The binder covered a mostly helical surface of a PRD domain-containing protein from Pediococcus parvulus, where aromatic and aliphatic side chains lay among polar and charged ones. The binder was a nanobody, numbered here sequentially along its chain rather than by an antibody scheme. All the structures and binding changes below were computed, and none was measured.

Target sequence: MHFINAKGVDAESDPTDTLSMKVNRIVNAVFKEYGIKRNLNNQNYFDRLMIHLQYLVERVQNKTLDDHVLNNNIEQDFHRLYPKSYEISGKICGQLESNLKITLNENERVYFIIHIQRLIQESENVLP

Starting nanobody: QVQLVESGGGLVQAGGSLRLSCAASGFKSPILMMAWYRQAPGKEREWVAAIFLFGGELKYADSVKGRFTISRDNAKNTVYLQMNSLKPEDTAVYYCYVFTQSNYWGQGTQVTVSA

This is the structural model for those sequences.
Amino acid sequence: MHFINAKGVDAESDPTDTLSMKVNRIVNAVFKEYGIKRNLNNQNYFDRLMIHLQYLVERVQNKTLDDHVLNNNIEQDFHRLYPKSYEISGKICGQLESNLKITLNENERVYFIIHIQRLIQESENVLP
Amino acid sequence: QVQLVESGGGLVQAGGSLRLSCAASGFKSPILMMAWYRQAPGKEREWVAAIFLFGGELKYADSVKGRFTISRDNAKNTVYLQMNSLKPEDTAVYYCYVFTQSNYWGQGTQVTVSA
């Protein structure tokens, strides 16, 4: 049992648990506001987003967020393609930045847009 | 060690067809989206088509709907852009784009459509 997201030798002194709880609370609060719930049709996409949040926490703690990003207005393209997901993701990202005192680059924001779209699209396309 | 290898560009007459390929290798994180962008001289780079690997959703810019088809070969981790009914306004450098948790761009392949 080495350095995994489960309990380990450094778990008590590791700020990851505290940071992870903040991140999950922020995301879940926005999900409740917009009526996004984990269900049988979206659980794989939901769970992948939760795993990504764990990796984001790790990168924040290890200071490995890459600031050197090509800005090609890719996020603007997603705004046109997925306006509802853009809105929801923007709220999540804004709250993460404010509460964690970090700056999310365009890549991280696009990642949320893609995953939120998967969550809301699967809800709309639920087989009757 | 991430590599994007584009091919298939060239010169073609209006009404003709081309097929672009982009072979992706060396990714350690799951690929979430593969796409094609294009940039004409003096213009901004614009999105053309995308394939989202979760759910398999395909999206197209209005200017290419019905003429272009994006597809993926899962076994080869290769994305294709089939371009039919080409018009002079499709002339551009076409870029392969892959998104994981980071952006990855190909070097681009020139497509020139003559009248």

Each mutant was compared with its parent, the best design up to that point.

## Mutant 1: P30R

With P30R in CDR1, the nanobody was predicted to bind about as well as the parent. Proline had rested against target R48. Arginine kept that contact but brought its positive charge near target R48 and R118, apparently at little net cost. The parent was kept.

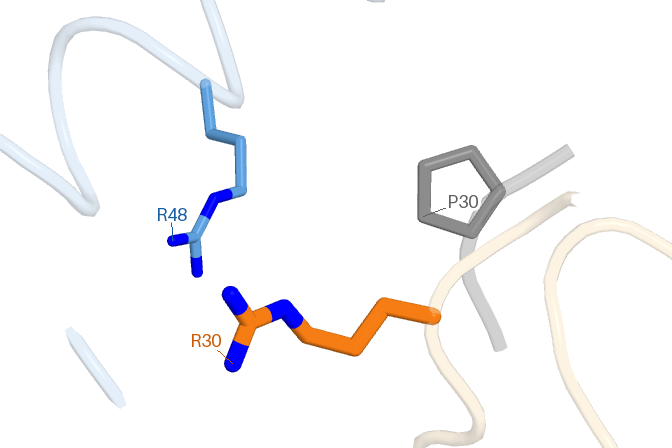
P30R beside target R48, with the old side chain in gray, the new one in orange and target residues in blue. Dashes in these pictures mark polar contacts in a single prediction; the text follows the consensus of the predictions, so the two can differ.

## Mutant 2: F54Y and G55Y

The CDR2 mutant carrying F54Y and G55Y was modelled to bind on equal terms with the parent. F54 had touched target Y45, R48 and R118, with a backbone hydrogen bond to R118. Tyrosine lost that bond and traded R48 for H115. At position 55, where glycine had made no stable contact, the new ring reached target R118 and Q121. Gains and losses may have cancelled, and neither replacement was kept.

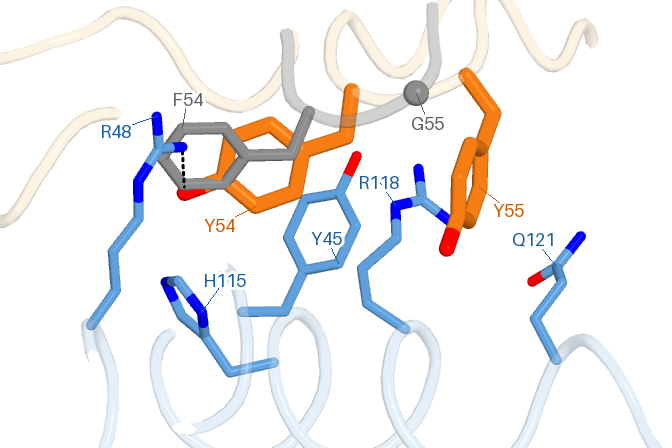
F54Y and G55Y with target Y45, R48, H115, R118 and Q121.

## Mutant 3: F52Y and T100S

Set against the parent, F52Y in CDR2 with T100S in CDR3 gave a weaker predicted binder. F52 had lain against target F78 and Y82, while T100 only grazed Y111. The mutant could not be placed reliably on the target. A hydroxyl may have been unwelcome in that aromatic patch, though the two replacements were not separated.

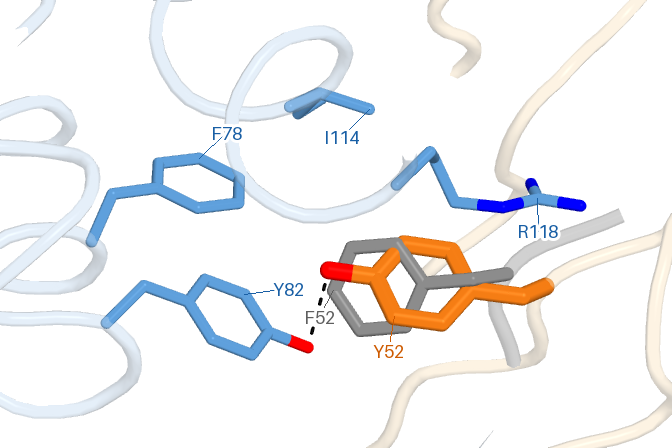
F52Y with target F78, Y82, I114 and R118.

## Mutant 4: L32H and E57W

L32H in CDR1 together with E57W in CDR2 seemed to hurt predicted binding. L32 had contacted target Y111 and H115, and E57 had hydrogen-bonded to Y82 and Q121. No trustworthy complex emerged. Either a more polar residue at 32 or a bulky ring in place of the carboxylate could have been responsible.

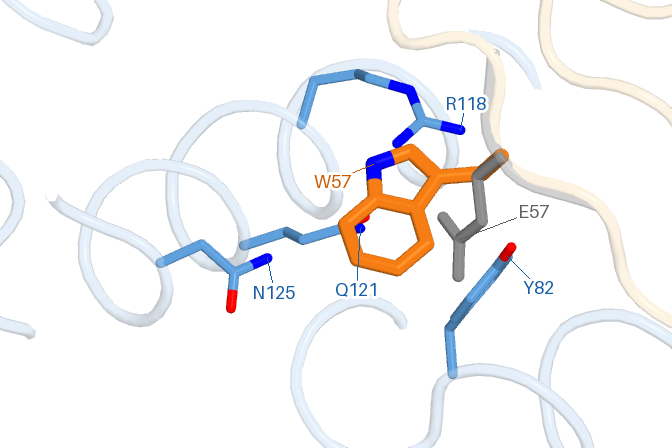
E57W, laid onto the parent's pose, with target Y82, R118, Q121 and N125.

## Mutant 5: P30G

P30G was a neutral change in the predictions. Glycine gave up proline's contact with target R48 and made no lasting one of its own. Together with the arginine result, this suggested that position 30 contributed little. Proline stayed.

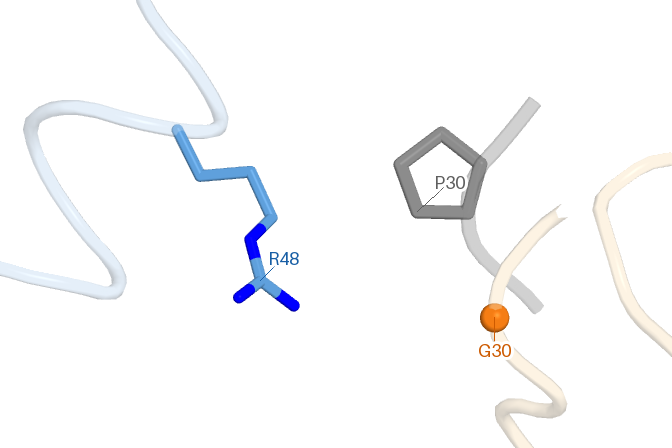
P30G beside target R48.

## Mutant 6: F52Y, K59V and S102R

The mutant combining F52Y, framework-adjacent K59V and CDR3's S102R performed worse than the parent in the modelling. Binder F52 and K59 had both leaned on target Y82, and S102 had brushed N107. The mutant's placement was uncertain. Tyrosine at 52 had now appeared in two weaker mutants, which made it a suspect, but it had company both times.

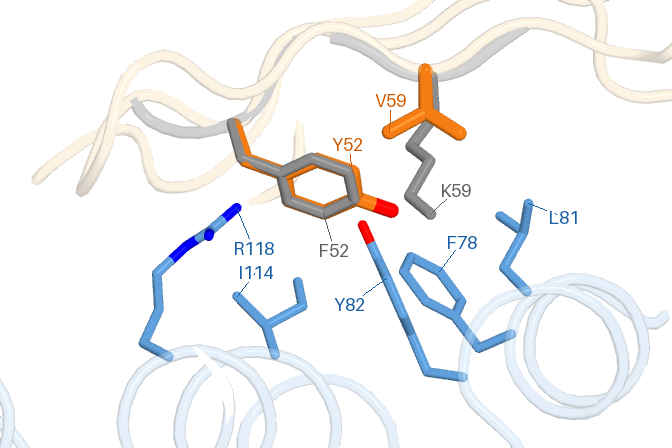
F52Y and K59V, laid onto the parent's pose, with target F78, L81, Y82, I114 and R118.

## Mutant 7: F99V and N103D

With F99V and N103D in CDR3, the nanobody was expected to bind far worse. F99 had nestled among target N107, V110, Y111 and I114, and N103 had hydrogen-bonded to N107. No dependable binding position was found. Valine was probably too small to fill the ring's place, although the new charge at 103 could also have contributed.

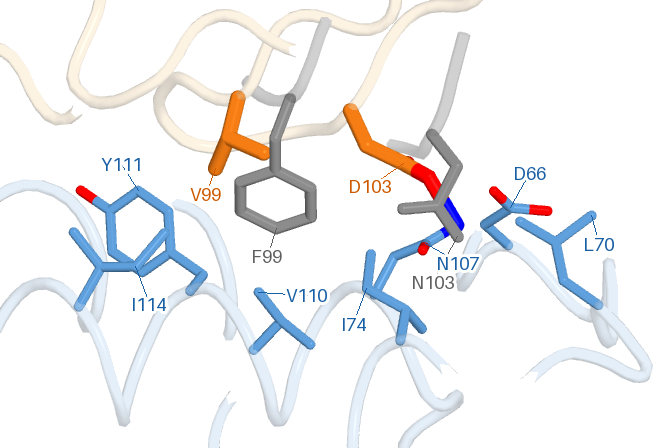
F99V and N103D with target D66, L70, I74, N107, V110, Y111 and I114.

## Mutant 8: F52M and F54Y

The F52M and F54Y mutant was predicted to bind more readily than the parent. F52 had touched target F78 and Y82, whereas methionine reached Y82, I114 and Q117. Y54 kept phenylalanine's neighbours but hydrogen-bonded to target R48 in place of the backbone bond to R118.

The whole nanobody shifted. Binder R45 gained a hydrogen bond to the backbone of target N72, and binder E57 swapped its bond to Y82 for one to Q117. Flexible methionine may have allowed a better fit, though it was not tested alone. This mutant became the parent.

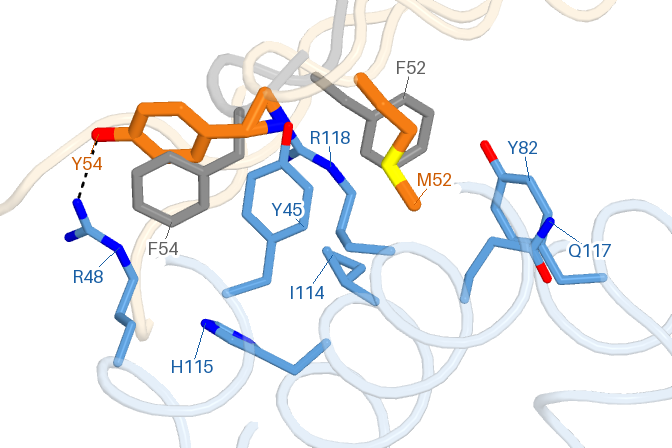
F52M and F54Y with target Y45, R48, Y82, I114, H115, Q117 and R118.

## Mutant 9: M33F, Y54F and N103S

Compared with its parent, the mutant with M33F, Y54F and N103S was a stronger predicted binder. In CDR1, M33 had touched only target F78, while phenylalanine also reached L81, Y82 and I114. Restoring F54 gave up R48 but kept target Y45 and R118, and S103 preserved the hydrogen bond to N107. Fuller coverage of the hydrophobic patch was a plausible cause, but the credit belonged to the set. All three were carried forward.

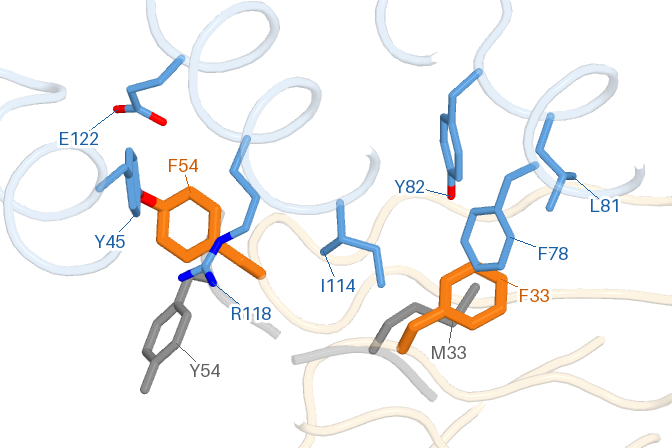
M33F and Y54F with target Y45, F78, L81, Y82, I114, R118 and E122.

## Mutant 10: Q101R

Q101R in CDR3 seemed not to matter for predicted binding. Arginine kept glutamine's contact with target Y111 and added a hydrogen bond to H52. Such a bond may earn little when it has to compete with water. Glutamine was retained.

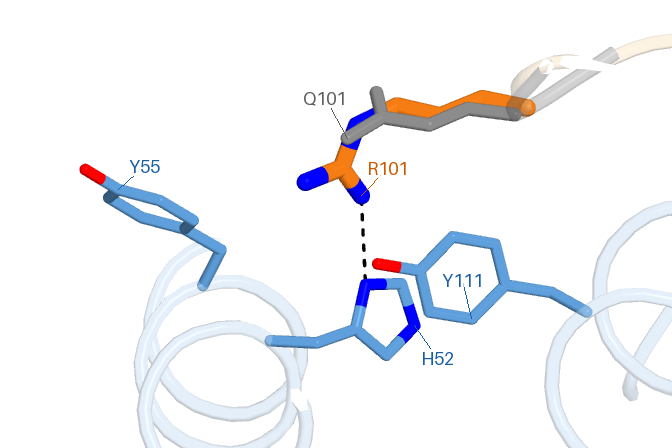
Q101R with target H52, Y55 and Y111.

## Mutant 11: L32R, F33S and S103R

The combination of L32R, F33S and S103R was a large predicted setback. L32 had contacted target Y111, I114 and H115, F33 had covered the patch around F78, and S103 had bonded to N107. The mutant had no convincing position on the target. Replacing two hydrophobic anchors with a charged and a small polar residue was a likely cause, though arginine at 103 may have added to it.

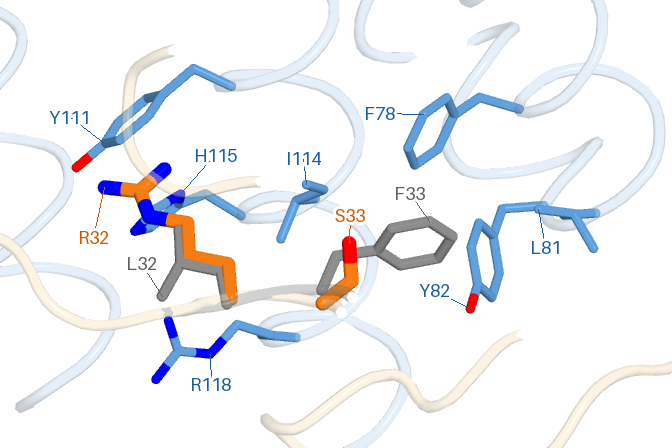
L32R and F33S, laid onto the parent's pose, with target F78, L81, Y82, Y111, I114, H115 and R118.

## Mutant 12: G55D

The G55D mutant outperformed the parent in the predictions. Glycine had made no lasting contact, whereas aspartate hydrogen-bonded to target Y82, whose hydroxyl suits a carboxylate. The neighbours rearranged too. Binder M52 gained target F78 and lost I114, F54 gained F78 and Y82, and F33 let go of L81 and Y82. This single replacement earned the credit, perhaps through both the bond and the repacking, and it was carried forward.

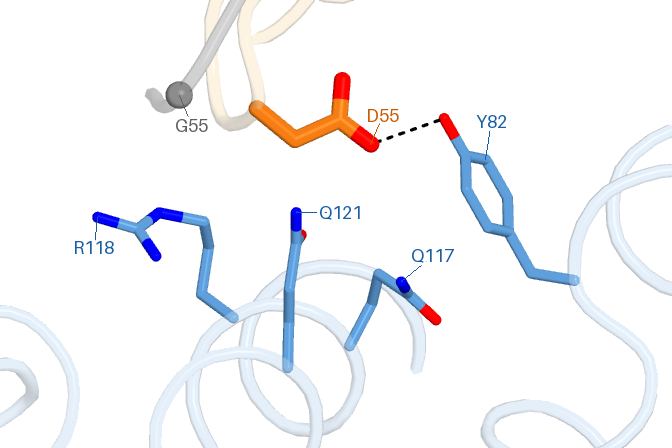
G55D with target Y82, Q117, R118 and Q121.

## Mutant 13: F54Y

With F54Y alone, the nanobody was predicted to bind worse. F54 had by then settled among target Y45, F78, Y82, I114, Q117 and R118, with a backbone hydrogen bond to R118. Tyrosine touched only R118, and binder M52 lost target F78. Tyrosine had been tolerated earlier, so its hydroxyl probably suited this more enclosed arrangement poorly. Phenylalanine stayed.

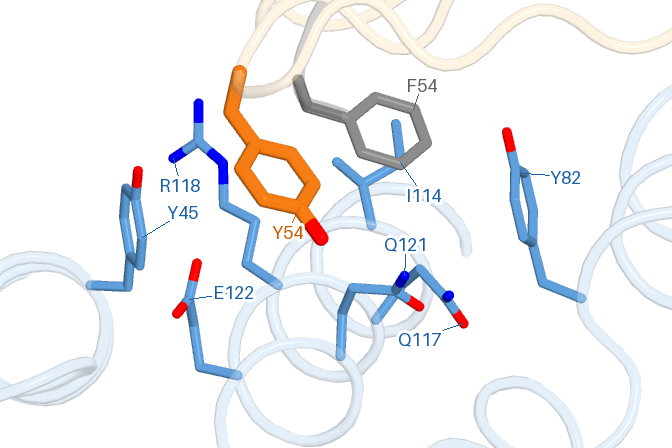
F54Y with target Y45, Y82, I114, Q117, R118, Q121 and E122.

## Mutant 14: E57L and Q101W

The E57L and Q101W mutant was modelled to bind far less readily than the parent. E57 had only skimmed target Y82, and leucine made no stable contact. Tryptophan kept glutamine's contact with target Y111 and added target Y55, while binder F54 lost target Y45. These modest changes did not explain so large a drop.

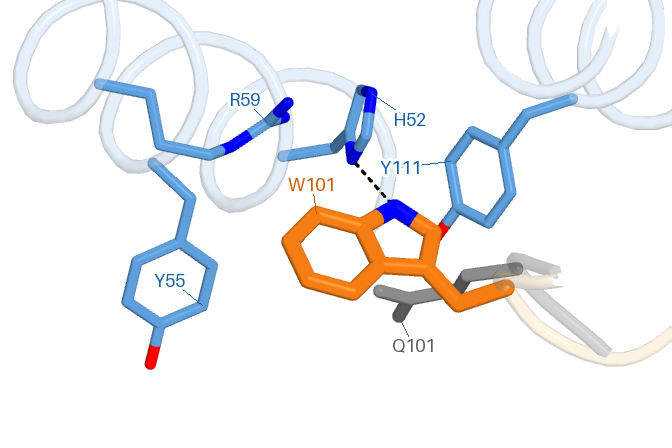
Q101W with target H52, Y55, R59 and Y111.

## Mutant 15: F54D and D55H

F54D with D55H gave a weaker predicted binder than the parent. D54 formed a salt bridge with target R118 and a hydrogen bond to Y45, but lost the ring's contacts with F78, Y82, I114 and Q117. H55 touched target Y45 and Q121 and gave up aspartate's bond to Y82. The new polar contacts apparently could not repay those losses, so the parent stood.

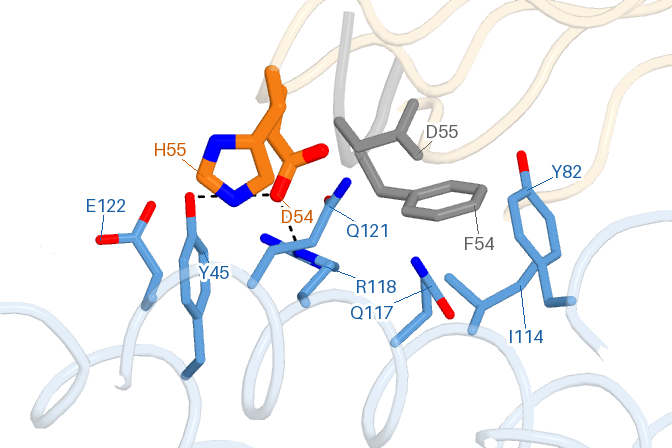
F54D and D55H with target Y45, Y82, I114, Q117, R118, Q121 and E122.

## What the target wanted

The best design was mutant 12, which differed from the start by M33F, F52M, G55D and N103S. It was predicted to bind far better than the starting nanobody, with a confidently modelled interface.

Final nanobody: QVQLVESGGGLVQAGGSLRLSCAASGFKSPILFMAWYRQAPGKEREWVAAIMLFDGELKYADSVKGRFTISRDNAKNTVYLQMNSLKPEDTAVYYCYVFTQSSYWGQGTQVTVSA

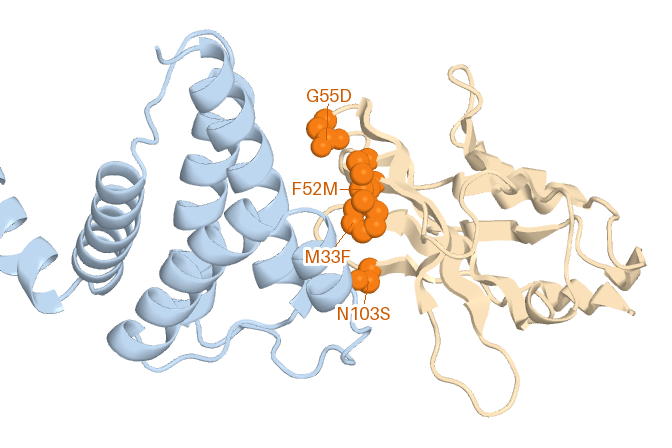
The final complex, with the target in pale blue, the binder in pale orange and the side chains that differ from the start as orange spheres.

The predictions favored hydrophobic coverage of target F78, Y82, Y111 and I114. On the binder, that meant leucine at 32, phenylalanine at 33, 54 and 99, and flexible methionine at 52. Of these, only F54 was supported by a replacement made alone. Binder Y37, W47, Y97 and W105 covered the stretch around target I74, D77 and L81, but were never varied.

Among polar residues, the predictions favored aspartate at 55 bonding to target Y82, and accepted serine or asparagine at 103 bonding to N107. Position 30 was permissive, and 101 took glutamine or arginine.

They argued against tyrosine at 54 once D55 was present. Less certainly, because these came in combinations, they disfavored tyrosine at 52, small or polar residues at 32, 33, 54 and 99, charge at 103, and E57L paired with Q101W. A new hydrogen bond or salt bridge did not by itself ensure better predicted binding.